Reading a nanobody interface with TrmB, one mutation at a time

The target, the sugar-specific transcriptional regulator TrmB from Halolamina (possibly a single domain of it): MSMAHDPRGPSNIEPEVFEALWRLYRSGETDLLDGGVPTPRLARELGRTRKTVYGVLQRLEAQGVVTQVHGAAPENYRARLSWAPVALLNGGEER

The starting binder, a nanobody of 113 residues: QVQLQESGGGLVQAGGSLRLSCAASGNSVSSFPTGWYRQAPGKEREFVAAIFRDGDTIYADSVKGRFTISRDNAKNTVYLQMNSLKPEDTAVYYCASLLGQYWGQGTQVTVSS

Modelled complex:
């Protein structure tokens, strides 16, 4: 499905999602037990649907620049996957 | 179709300085987060520095305080100013989109003791 009709477009949305993920991850808005940033948090940050944000994250994962990590939701301690930028796992700034 | 071309690498003595350039064509460097990675022989590629679309800058701990990334939108170019160079900075330096879709061919930086 083309994002060309969104004023922010597909070329605009990929950097939006990536930069938001990076900033939220650095700030510690992450799941417990070394978790990442959950898709709903990114969707809320960007004012976009969870489906749209998840689709972008999957494309970025295919490029090797983000990945899912295991953690626990802070609100109920249930295990879930969430997102992290690969550069911050492999030698960038740590939390 | 975006192309990234690095320049400015070379041989420099420890304690010296070098400025790398990354000229982009096919799109504005301000439309994607742009950065530098480096790879020394026998080692994995590692993140060095990045500049986000709004100009926010990010550095690996190993280079913070010594390296400065900047962007000149009129020249469509990103720069890496490298000061206080150490032999451990010896590597091929790559300009890239942080989104992973565009990579330069690399420029060699060699720091002699």
């Amino acid at each position: 499905m083309s994002m060309a009709h969104d004023p922010r477009g597909p070329s605009n949305i990929e950097p939006e999602v990536f930069e938001a993920l990076w900033r939220l991850y650095r700030s510690g808005e992450t799941d417990l037990l070394d978790g990442g940033v959950p898709t709903p948090r990114l969707a809320r940050e960007l004012g976009r649907t969870r489906k749209t944000v998840y689709g972008v994250l999957q494309r970025l994962e295919a490029q090797g620049v983000v990945t899912q990590v295991h953690g626990a939701a802070p609100e109920n301690y249930r295990a879930r996957l969430s997102w992290a930028p690969v550069a911050l796992l492999n030698g960038g700034e740590e939390r | 179709q975006v192309q990234l071309q690095e320049s400015g690498g070379g041989l420099v003595q420890a304690g010296g300085s070098l400025r790398l350039s990354c000229a982009a064509s096919g799109n504005s460097v301000s439309s994607f987060p742009t950065g530098w990675y480096r790879q020394a022989p026998g080692k994995e590629r590692e993140f060095v520095a990045a500049i986000f679309r709004d100009g926010d800058t990010i550095y690996a701990d190993s280079v913070k305080g010594r390296f400065t990334i900047s962007r000149d939108n009129a020249k469509n170019t990103v720069y890496l100013q490298m000061n206080s160079l150490k032999p451990e900075d010896t590597a091929v330096y790559y300009c890239a989109s942080l989104l992973g879709q565009y990579w330069g061919q690399g420029t060699q930086v060699t720091v002699s003791s």

The site is largely helical. Target residues F18, W22, L60 and A87 offer nonpolar surface, alongside P15, the acidic E14 and E19, and the basic R23. The binder meets them with P33 from CDR1, F47 from the framework, F52, R53, D54, D56 and I58 from CDR2, and L98 and L99 from CDR3. Numbering runs sequentially along each chain and follows no antibody scheme.

However plausible they look, the structures and binding effects here are all computed predictions, not measurements. Every mutation is made in the binder, and each variant is compared with the template, meaning the best design so far.

Variant 1. Q: Is predicted binding lost with D56->E? A: No, it is gained. In CDR2, D56 forms a salt bridge with target R23, whereas E56 bridges to both R23 and R26. Glutamate carries the same charge on a side chain one carbon longer, which probably lets it reach both arginines. This variant becomes the template.

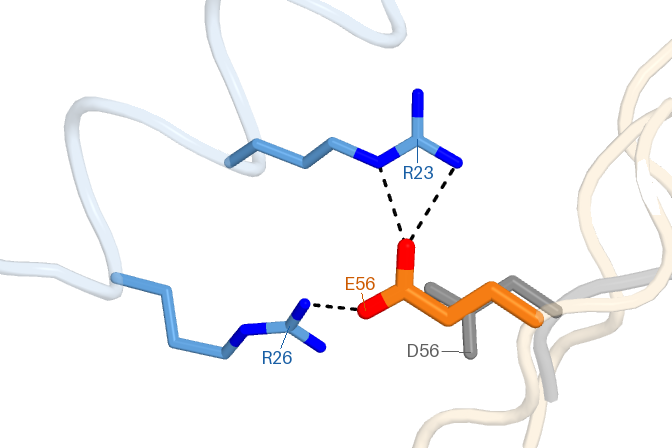
D56->E beside target R23 and R26, with the old side chain in gray, the new one in orange and target residues in blue. The close-ups each come from a single predicted structure, whose polar contacts are dashed; some don't hold up in repeat predictions, and the text doesn't count them.

Variant 2. Q: Is the F52->V version predicted to be a better binder than the template? A: No, a far poorer one. The ring of F52, in CDR2, lies against target E19, W22 and R23. With valine, the model cannot place the binder with any confidence, so there are no new contacts to read. Valine is nonpolar too, but probably too small to cover that surface.

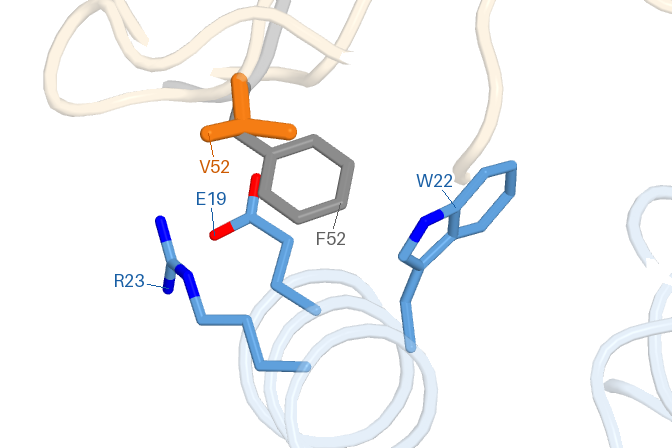
F52->V overlaid on the template's pose, with target E19, W22 and R23.

Variant 3. Q: Is modelled complex formation favoured or disfavoured by F52->Q? A: Strongly disfavoured. Again no dependable binding arrangement emerges. Glutamine reaches further than valine and can form hydrogen bonds, but neither residue offers the broad nonpolar face that phenylalanine presents to target W22 and its neighbours.

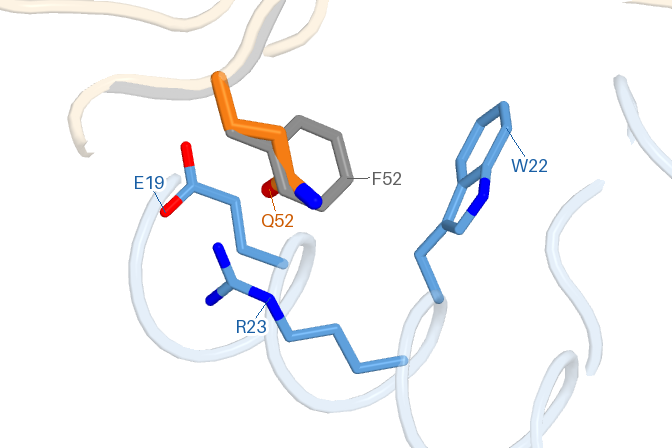
F52->Q superimposed on the template's pose, near target E19, W22 and R23.

Variant 4. Q: Does L99->F cost the design any predicted binding? A: Yes, binding declines sharply. L99, in CDR3, nestles among target E14, P15, F18 and L60. F99 keeps only P15 and L60, and the binder shifts. Binder F52 picks up target F18 and binder D61 meets target G91, but binder P33 leaves E19 and binder L98 leaves W22. The rigid ring seems a poor fit for the space leucine fills.

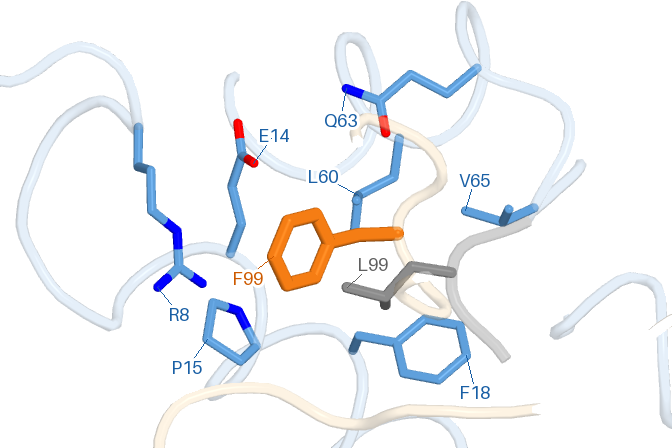
L99->F among target residues including E14, P15, F18 and L60.

Variant 5. Q: Would L98->H be expected to make a better binder than the template? A: No, a much poorer one. L98, also in CDR3, rests on the rings of target F18 and W22, and with histidine the binder's position becomes uncertain. A flat, polar imidazole is probably a poor substitute for leucine's branched hydrocarbon on this hydrophobic patch.

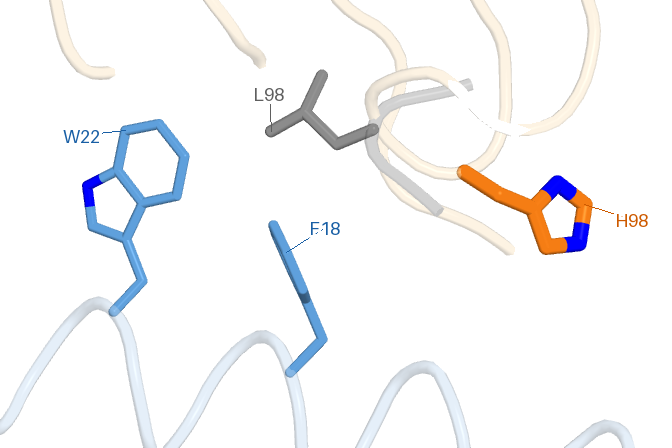
L98->H laid over the template's pose, with target F18 and W22.

Variant 6. Q: Does D54->E favour or disfavour the predicted complex? A: It disfavours it. D54, in CDR2, forms a salt bridge with target R23, while E54 makes no lasting contact with the target. Binder F47 also loses touch with target A87. The extra carbon that helps at position 56 apparently misplaces the charge here.

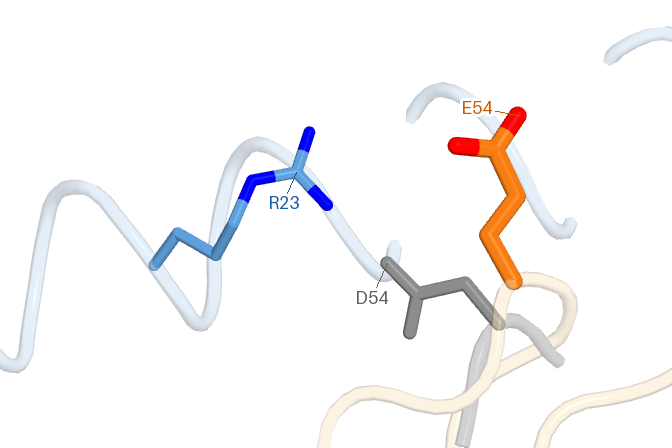
D54->E next to target R23.

Variant 7. Q: Is modelled binding lost with R53->H? A: Yes, it falls steeply. R53, in CDR2, lies against target P15 and E19 and holds E19 through both a backbone hydrogen bond and a salt bridge. H53 keeps the packing and the backbone bond, but an ordinary hydrogen bond replaces the salt bridge. Binder D54 now also sits close to the like-charged E19. Histidine is mostly neutral, so the missing positive charge is the likely problem.

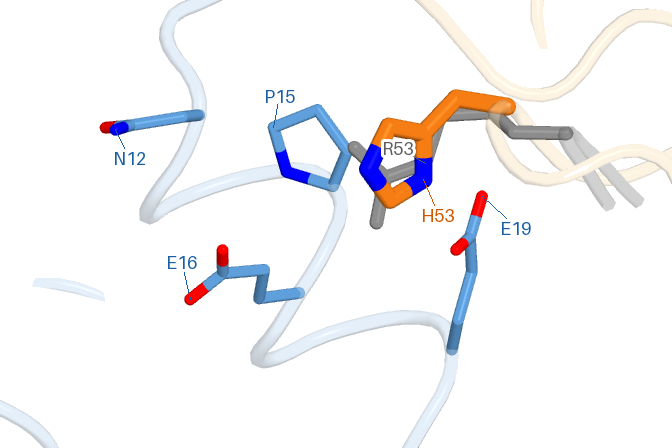
R53->H with target N12, P15, E16 and E19.

Variant 8. Q: Is the E56->R version a better binder than the template in the predictions? A: No, it is far poorer. The template's E56 pairs with target R23 and R26, whereas the arginine variant finds no convincing placement. Reversing the charge removes those salt bridges and would put a positive group beside two others, where repulsion is likely.

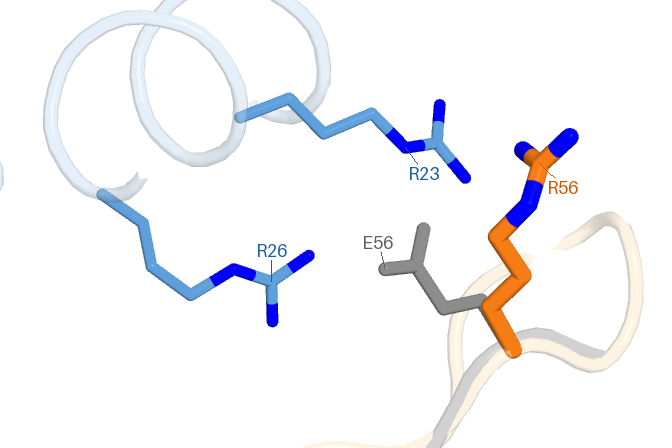
E56->R overlaid on the template's pose, beside target R23 and R26.

Variant 9. Q: Is predicted complex formation favoured or disfavoured by L98->Y? A: Heavily disfavoured. Y98 gives up leucine's contacts with target F18 and W22 and lies against P15 instead as the binder moves. Binder F32, P33 and Y37 gain contacts with target P15, F18 and A87 respectively, but binder F47 loses A87, and binder L99 loses E14 and P15. Taken with histidine, this suggests that a ring bearing polar atoms suits the patch less well than leucine.

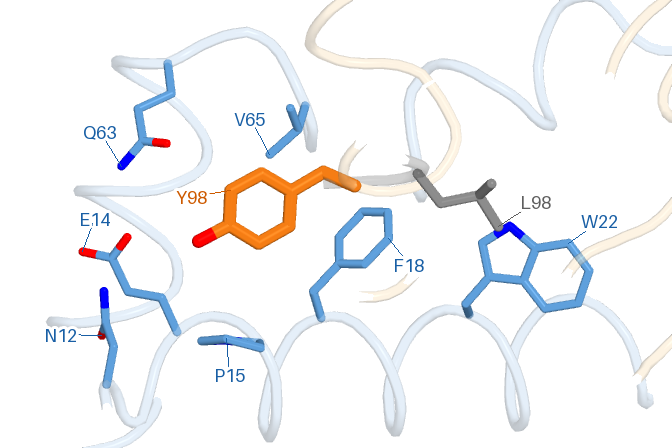
L98->Y among target residues including P15, F18 and W22.

Variant 10. Q: Is predicted binding lost with I58->F? A: No, it improves. In the template, I58 of CDR2 touches target W22 and R26. F58 keeps both partners, and binder A50 now meets W22 as well. A flat aromatic face can sit well against both tryptophan and arginine, so the gain may come from a snugger fit. This variant, which also carries D56->E, becomes the template.

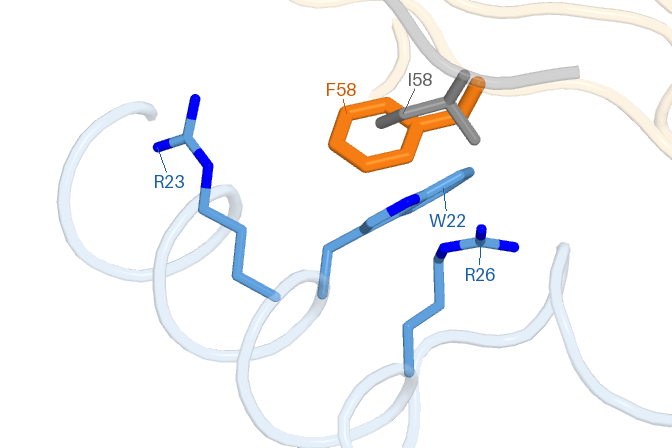
I58->F with target W22, R23 and R26.

Variant 11. Q: Is the L99->Y version expected to bind better than the template? A: No, far more poorly. Y99 retains target P15 and L60 and reaches V65, but lets go of E14 and F18. Phenylalanine loses the same partners, which supports the idea that this spot suits leucine's shape better than a bulky ring.

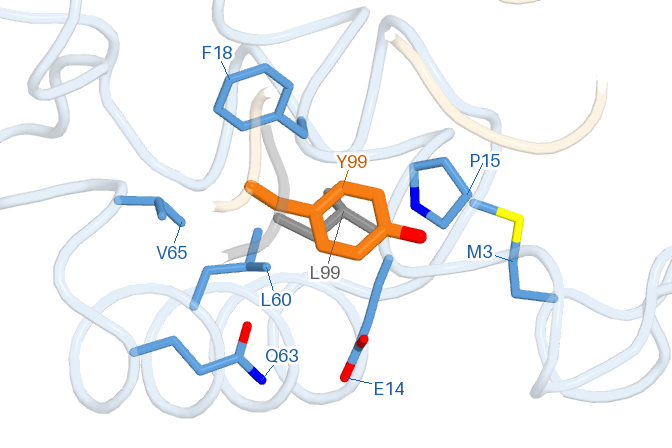
L99->Y amid target residues including E14, P15, F18, L60 and V65.

Variant 12. Q: Does G100->L favour or disfavour formation of the modelled complex? A: It disfavours it. G100, in CDR3, only grazes target Q63 and V65. L100 settles against V65, but binder A50 loses its contact with target W22. Glycine may give the loop a backbone freedom that leucine lacks, though the contacts alone do not establish the cause.

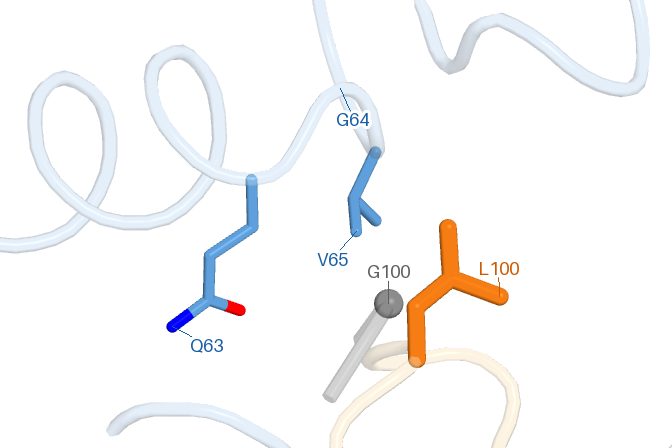
G100->L near target Q63, G64 and V65.

Variant 13. Q: Is any predicted binding lost with Q101->Y? A: No, it is preserved at about the same level. Q101, in CDR3, just brushes target Q63. Y101 spreads over target G9, P10, E14 and Q63 and forms a hydrogen bond with E14. The contacts do not explain why this brings no clear gain, and the template keeps Q101.

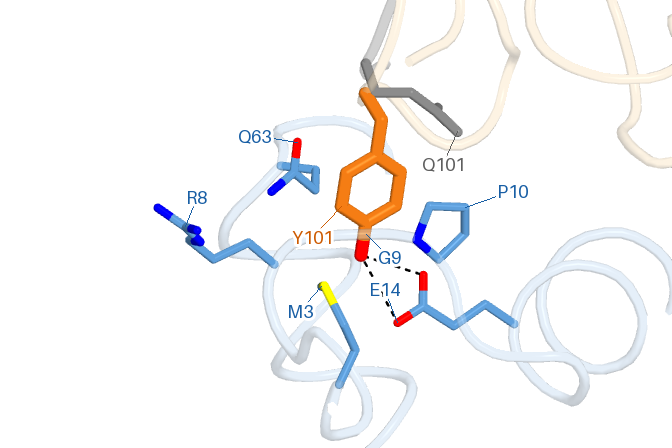
Q101->Y with target residues including G9, P10, E14 and Q63.

Variant 14. Q: Does E56->L give a better predicted binder than the template? A: No, a much poorer one. In the present template, E56 forms a salt bridge with target R23 alone. Leucine cannot make that bond, and the model offers no reliable arrangement of the complex. Since a neutral side chain fares badly, as a positive one does, the negative charge itself appears to matter.

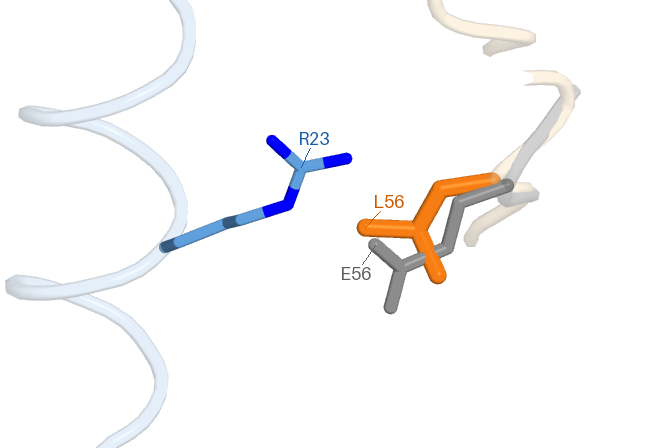
E56->L superimposed on the template's pose, next to target R23.

Variant 15. Q: Is the computed complex favoured or disfavoured by F52->H? A: Strongly disfavoured. With histidine replacing the ring that covers target E19, W22 and R23, the binder has no well-defined position. Histidine is aromatic, but smaller and more polar than phenylalanine. Together with valine and glutamine, it suggests that this position needs both size and a nonpolar face.

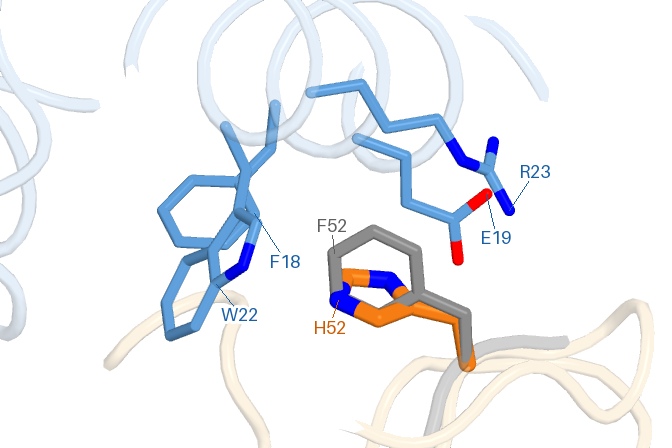
F52->H laid over the template's pose, with target F18, E19, W22 and R23.

Variant 16. Q: Is modelled binding lost with Q101->T? A: No, it stays about the same. Glutamine's faint contact with target Q63 disappears, and T101 finds no consistent partner. With glutamine, tyrosine and threonine on par, this position seems to contribute little. The template is unchanged.

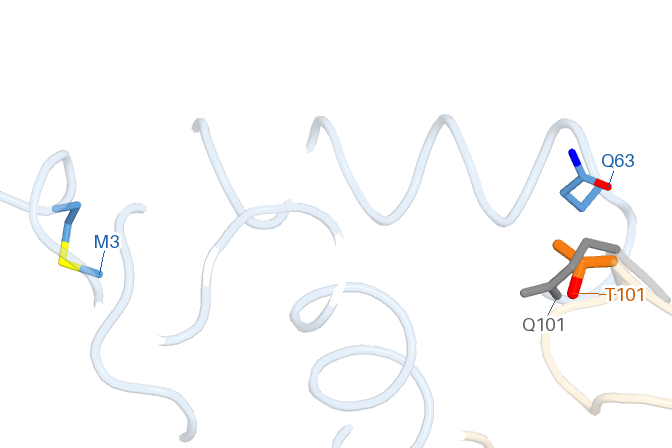
Q101->T near target M3 and Q63.

The best design overall is variant 10, which carries D56->E/I58->F and is predicted to bind far better than the starting nanobody, with a confidently modelled interface. Its sequence: QVQLQESGGGLVQAGGSLRLSCAASGNSVSSFPTGWYRQAPGKEREFVAAIFRDGETFYADSVKGRFTISRDNAKNTVYLQMNSLKPEDTAVYYCASLLGQYWGQGTQVTVSS

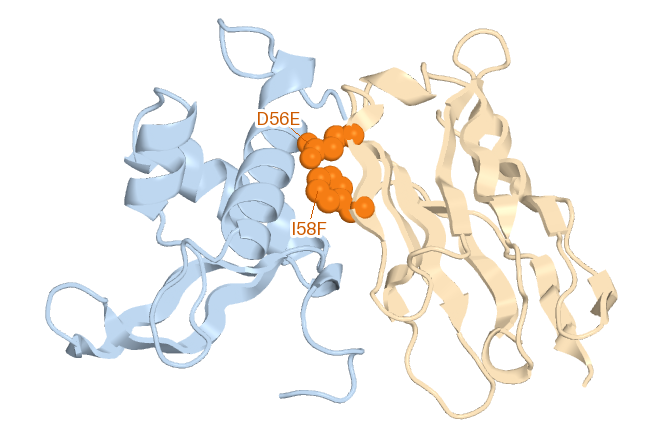
The whole final complex, with the target in pale blue, the binder in pale orange and the side chains that differ from the start as orange spheres.

What does this target want from a binder? The predictions favour close nonpolar packing around target F18 and W22. That means phenylalanine at binder positions 52 and 58, and leucine at 98 and at 99, which also reaches target P15 and L60. Binder P33, F47 and A50 add supporting contacts, though none of them is varied here.

Around that core, the predictions favour complementary charges of the right length: arginine at 53 for target E19, and aspartate at 54 and glutamate at 56 for target R23. Glycine is preferred to leucine at 100, while 101 tolerates each residue tried. Binder K64 sits near the like-charged target R26, with an untested effect.

The changes the predictions disfavour are smaller or more polar residues at 52, rings at 98 or 99, a longer acid at 54, and removal of the charge at 53 or 56. Added contacts alone, as positions 100 and 101 show, do not guarantee better predicted binding.